User: A tryptophan sits in a helical patch of the NIPSNAP protein from Actinomycetes, the target of this 79-residue minibinder.

Target: MKFELRTYRASDGKMPALLARFTDHTLAIFARHGMHSVGYWLREDDPSVLVYLLWHEGDPAKNWSDFKVDPDWVAARSASEVDGSLTASIEATFLDPVEALAVGDLPTK

Starting binder: SRALRQGIDVIRYVFDDHPDAARAVRALRKFAESGREEDGEELLELLYSMASDLSESLKERLIAYAREKMAEIIRERNQ

Predicted starting complex, target first:
Amino acid sequence: MKFELRTYRASDGKMPALLARFTDHTLAIFARHGMHSVGYWLREDDPSVLVYLLWHEGDPAKNWSDFKVDPDWVAARSASEVDGSLTASIEATFLDPVEALAVGDLPTK
Amino acid sequence: SRALRQGIDVIRYVFDDHPDAARAVRALRKFAESGREEDGEELLELLYSMASDLSESLKERLIAYAREKMAEIIRERNQ
């Protein structure tokens, strides 16, 4: 089981559209590809920055590769980015769980 | 057209490293200009071959998306 912390900086004025794409499309498509949401947050000091945590079933590289070409994702990305990318930057960091510090239920939104 | 532009962007995104990506874009433009079924079938055959590394399920779904986009292109031509 592999965890992935992702940090998106939204393009100027695009955070509402970015969040809408997550709620309307991305979360369900993630789940289809074994990419399970732990939580989503905006930085308190800079709400143009979205931080979220996934855990991956199986191989994350394969999950992302299949996600990239999923037609539902391709359609959602194409429709939402007609006037340019919703993101200015994306960072990702893979994390291993520390089992001695494991807690019960995973947080949900 | 909006549908044509979206189709081009999708080909470039999905097949960004593929040597036939430019050829697929040209085939899509040819279809959009002509509206001919034969040009559409040529495009679909090329896209299917370019997707050979994908699972059969993803290939079929991607081809279904392409057919829908081609139908949108034809609807836009007829307006």

How do they meet?

Expert: Every structure here is computed, and so is each verdict on whether binding strengthens, weakens or holds; nothing is measured. The binder's first and fourth helices, with nearby loops, face the target around Trp73. Binder Tyr13 hydrogen-bonds to that tryptophan and lies against it and target Lys68, Val74 and Arg77. This design is the initial running best.

User: What does Asp53Ile + Arg61Asn do?

Expert: Binder Asp53, in a loop, has no steady target contact. Arg61, in helix 4, forms salt bridges with target Asp70 and Asp72, rests on Pro71 and lies near the like-charged Arg32. The pair scores below the start. No reliable pose emerges, though losing the salt bridges may contribute.

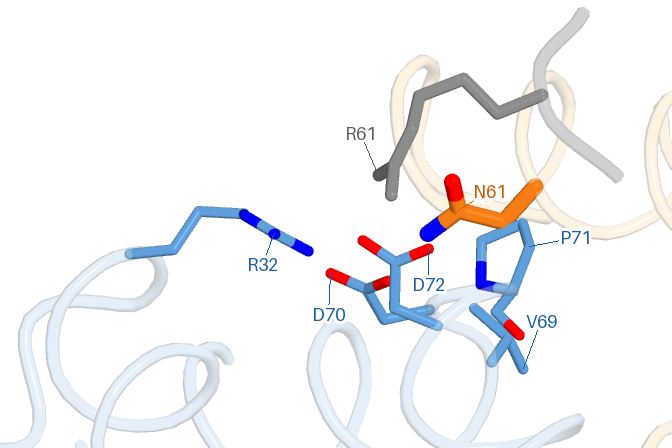
Arg61Asn overlaid on the earlier pose near target Asp70, Pro71 and Asp72, with the old side chain gray, the new one orange and target residues blue. Throughout, dashed lines are the polar contacts of just the one model drawn; only those that persist from model to model count as bonds in the text.

User: And Asp16Glu + Leu58Gly?

Expert: The binder's loop residue Asp16 forms a salt bridge with target Lys68, while Leu58, in helix 4, leans on target Asp66. This round is computed to be unfavorable. The binder's placement is uncertain; glycine may cost packing or loosen the helix.

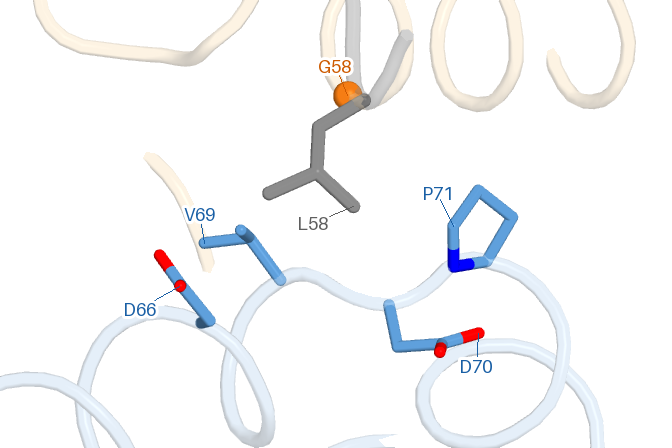
Leu58Gly overlaid on the earlier pose, beside target Asp66 and Val69.

User: What about Asp53Ile + Leu54Met?

Expert: Both lie in one binder loop, and of the two only Leu54 steadily touches the target, at Val69. The calculation disfavors the pair. Without a dependable pose, contacts cannot explain why.

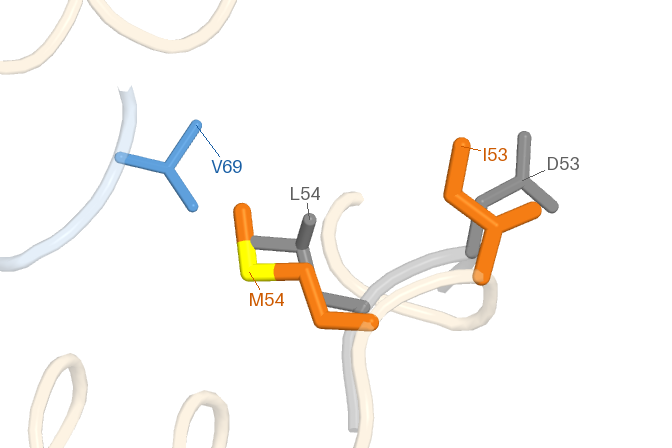
Asp53Ile + Leu54Met beside target Val69.

User: How does Tyr13Phe + Leu54Met + Arg61Asn + Glu68Lys fare?

Expert: Binder Tyr13, Leu54 and Arg61 engage target Trp73, Val69 and the Asp70 region respectively, while binder Glu68, in helix 4, has no lasting partner. The variant is predicted to bind more weakly. Its pose is unresolved. Phenylalanine lacks tyrosine's hydrogen-bonding hydroxyl, but any of the substitutions could be responsible.

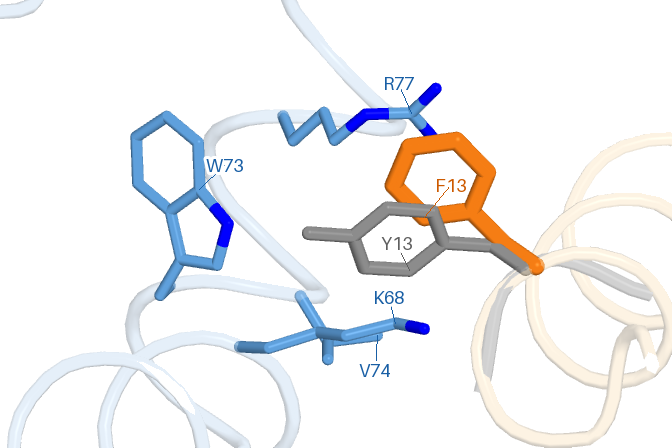
Tyr13Phe overlaid on the earlier pose, among target Lys68, Trp73, Val74 and Arg77.

User: Asp53Ile + Leu58Gly?

Expert: Of these binder residues, only Leu58 holds a contact, with target Asp66. The combination scores below the running best. It cannot be placed reliably, so the cause stays open.

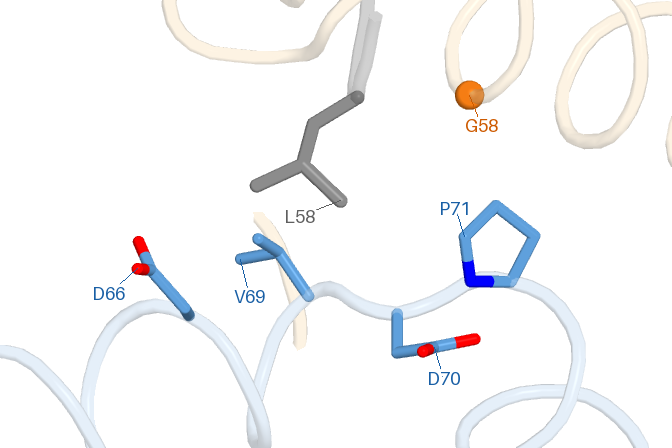
Leu58Gly near target Asp66, Val69, Asp70 and Pro71.

User: What happens with Tyr13Ser + Leu58Arg + Arg61Gln + Tyr65Arg?

Expert: This replaces the binder's partners for target Trp73, Asp66 and Asp70, along with Tyr65 in helix 4, which covers target Val74 and Ala75. The set is predicted to destabilize the complex. No clear arrangement results; removing both aromatic rings plausibly strips away useful packing surface.

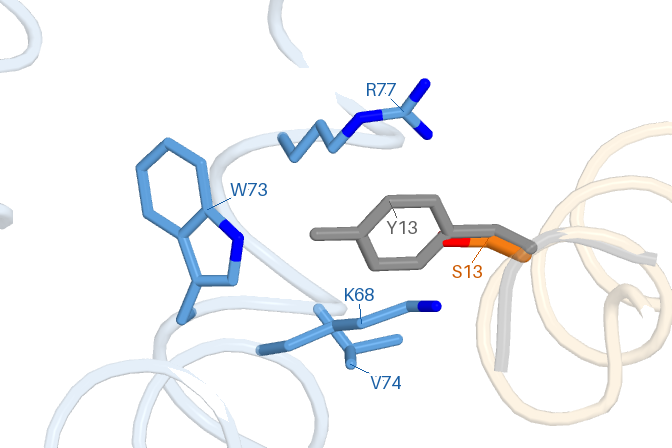
Tyr13Ser overlaid on the earlier pose, facing target Lys68, Trp73, Val74 and Arg77.

User: And His18Glu + Arg61Asn?

Expert: Binder His18 is a loop residue without a steady partner, whereas Arg61 pairs with target Asp70 and Asp72. The change is computed to be unfavorable. The pose is uncertain, but a more negative binder may suit those aspartates less well.

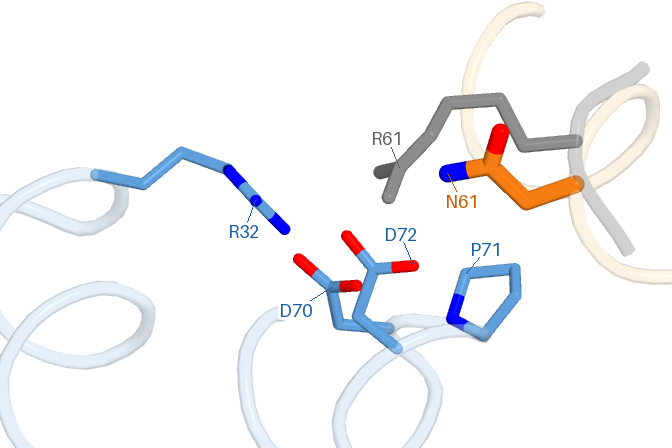
Arg61Asn overlaid on the earlier pose, near target Arg32, Asp70 and Asp72.

User: What of Lys30Arg + Leu58Ala + Arg61Asp + Ile73Leu?

Expert: Binder Lys30 and Ile73, in helices 2 and 4, make no persistent contact, while Leu58 and Arg61 meet the target's aspartates. This round is disfavored by the calculation. There is no trustworthy pose, although repulsion between the new aspartate and the target's is one possible cause.

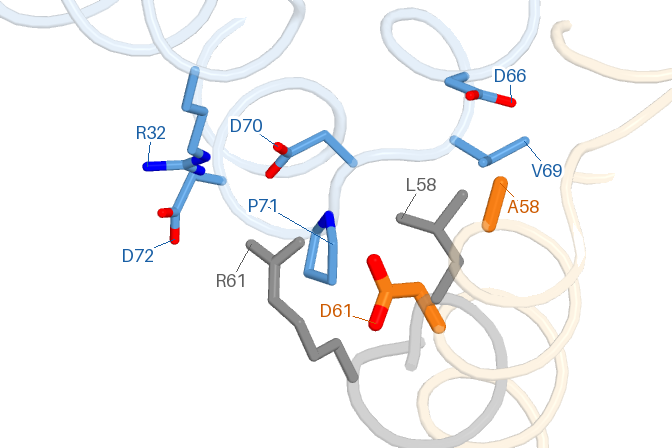
Leu58Ala + Arg61Asp near target Asp66, Asp70 and Asp72.

User: Arg2Phe + Arg61Tyr?

Expert: Binder Arg2, in helix 1, only grazes target Val82, and Arg61 holds its salt bridges. The variant scores below the running best, which is still the start. Its placement is unclear; the rings perhaps cannot make up for the lost charge pairing.

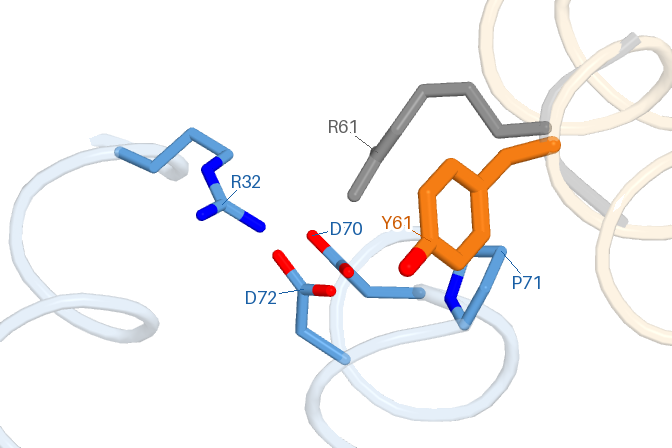
Arg61Tyr overlaid on the earlier pose, by target Asp70, Pro71 and Asp72.

User: How about Gln6Arg + Ala27Leu?

Expert: Binder Gln6, in helix 1, brushes target Ser78, Ala79 and Val82, while Ala27, in helix 2, has no stable contact. The pair is predicted to bind more tightly and becomes the running best. Arg6 now rests against target Val82, and Leu27 gains no partner. The added packing may help, as might leucine's effect within the binder.

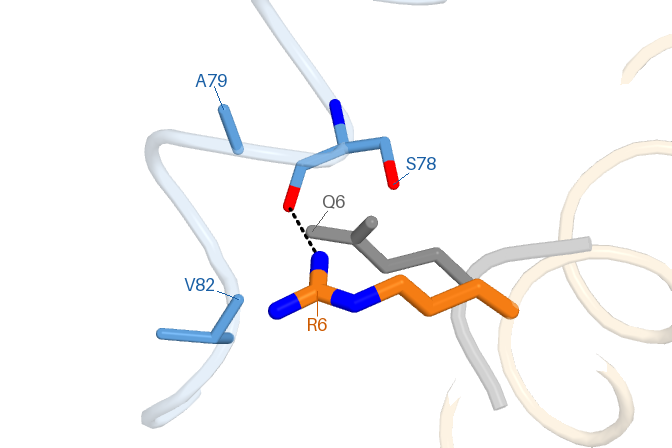
Gln6Arg beside target Ser78, Ala79 and Val82.

User: What does Arg5Glu + Arg61Phe do?

Expert: Binder Arg5, in helix 1, has no regular partner, and Arg61 still pairs with target Asp70 and Asp72. The result scores far below the running best. No convincing pose appears; shedding positive charge near an acidic patch may be the cost.

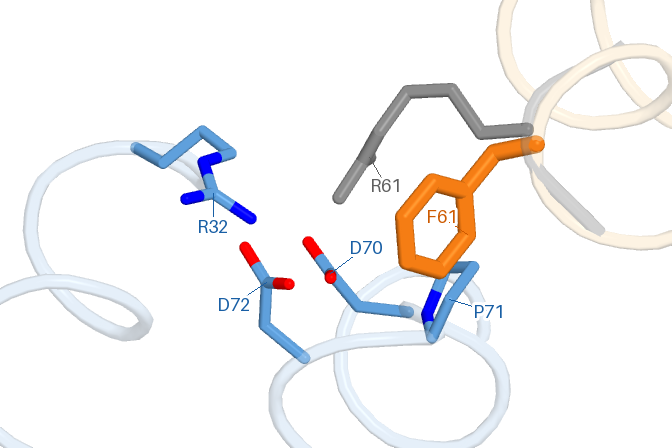
Arg61Phe overlaid on the earlier pose, near target Asp70, Pro71 and Asp72.

User: And Arg6Lys + Val10Phe + Asp53Ile + Leu54Tyr?

Expert: In binder helix 1, Arg6 touches target Val82 and Val10 touches target Val74. In the loop, Leu54 meets target Val69 and Asp53 remains unengaged. The calculation strongly favors the set, and all four substitutions carry forward.

Tyr54 keeps the Val69 contact, Phe10 only skims Val74, and Lys6 and Ile53 have no steady partners. Elsewhere, binder Tyr13 picks up packing against target Val74, and binder Leu62 against Val69. A better fit over these valines is plausible, but the contacts hardly explain so large a gain.

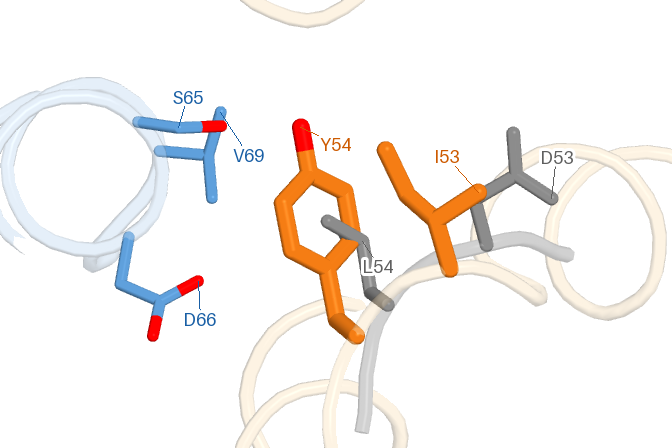
Asp53Ile + Leu54Tyr near target Ser65, Asp66 and Val69.

User: What about Tyr54Met + Leu58Gly?

Expert: Both binder residues lie against target Val69, and Leu58 also meets target Asp66. The pair is predicted to stabilize the complex and is kept.

The pose shifts: Met54 touches target Ser65 and Val69, while Gly58 makes only glancing contact. Binder Ile53 reaches target Ala61 and Lys62, and binder Asp9 forms a salt bridge with target Arg77. Binder Tyr13 loses target Val74, Asp16 loses its bridge to target Lys68, and Arg61 is no longer near target Arg32. Less bulk may let the loop settle differently. Both new residues appeared in earlier disfavored combinations, so their value probably depends on context.

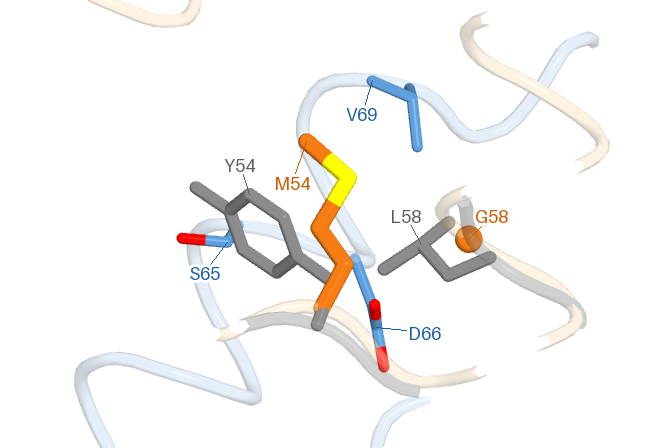
Tyr54Met + Leu58Gly near target Ser65, Asp66 and Val69, with the old binder overlaid on the new pose.

User: Ser55Asp + Tyr65Ala?

Expert: The binder's loop residue Ser55 hydrogen-bonds to target Asp66, including through backbone, and Tyr65 covers target Val74. This round is computed to be highly unfavorable. The pose is unresolved; aspartate probably repels Asp66, and alanine would leave Val74 less covered.

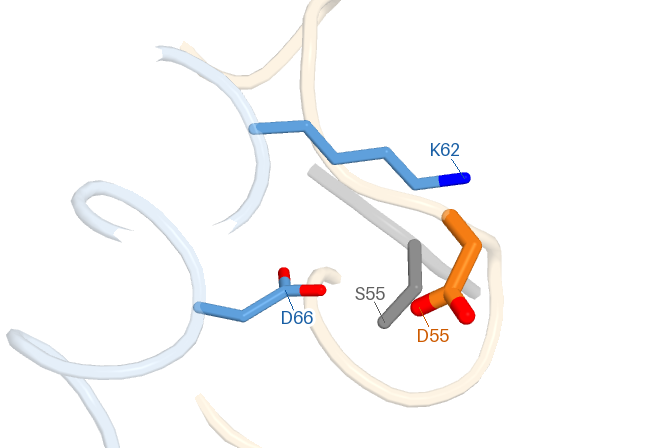
Ser55Asp overlaid on the earlier pose, beside target Lys62 and Asp66.

User: How does Val14Glu + Ile53Glu fare?

Expert: Binder Val14, in helix 1, sits on target Val69, and Ile53 on target Ala61 and Lys62. The variant is predicted to bind far more weakly. It has no reliable placement, possibly because burying carboxylates at nonpolar contacts is costly.

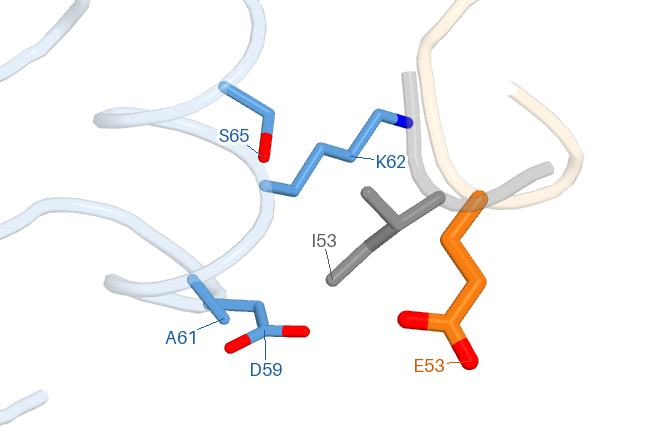
Ile53Glu overlaid on the earlier pose, near target Asp59, Ala61, Lys62 and Ser65.

User: And Asp16Glu + Arg61Asn?

Expert: Binder Asp16 now has no steady contact, and Arg61 lies against target Val69 and Pro71. The pair scores above the running best and replaces it. Asn61 preserves that packing, while Glu16 stays unpaired, so new contacts do not explain the gain. Arginine's salt bridges are already gone, which may make it easier to replace than in earlier rounds.

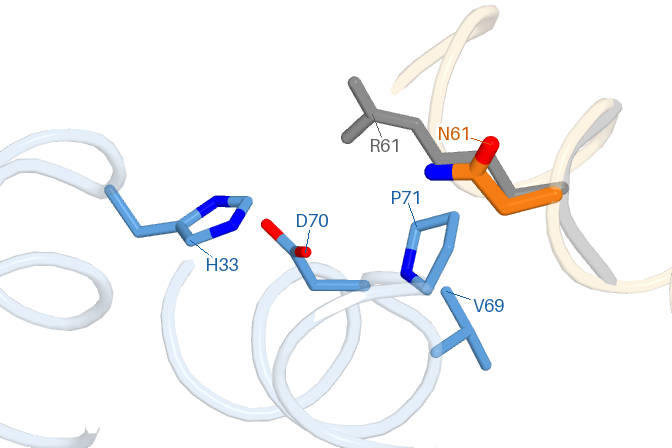
Arg61Asn near target His33, Val69, Asp70 and Pro71.

User: Which design is best overall?

Expert: It is this one: SRALRKGIDFIRYVFEDHPDAARAVRLLRKFAESGREEDGEELLELLYSMASIMSESGKENLIAYAREKMAEIIRERNQ

It carries Gln6Lys + Val10Phe + Asp16Glu + Ala27Leu + Asp53Ile + Leu54Met + Leu58Gly + Arg61Asn and scores far above the start, with a confidently predicted interface.

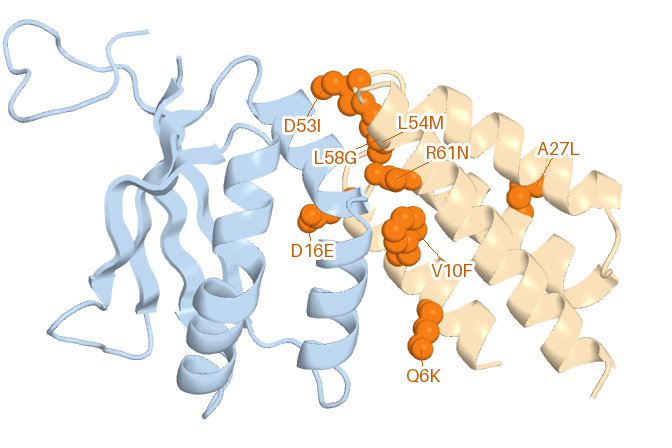
The final complex, with the target pale blue, the binder pale orange and side chains that differ from the start as orange spheres.

User: What does this target want from a binder?

Expert: The predictions favor nonpolar cover for target Val69, supplied by binder Phe10, Val14, Met54 and Leu62. Binder Ile53 extends that surface to target Ala61 and Lys62, and the ring of binder Tyr65 covers target Val74. Polar anchors surround it: a tyrosine at binder position 13 hydrogen-bonds to target Trp73 and Lys68, a serine at 55 to target Asp66, and an acidic residue at 9 pairs with target Arg77.

Glycine at binder position 58 and asparagine at 61 are favored only in the remodelled interface. The calculations disfavor combinations that put acids at binder positions 14, 53 or 55, remove the rings at 13 or 65, or replace Arg61 while it holds salt bridges. Because substitutions always come in groups here, each of these preferences is an inference.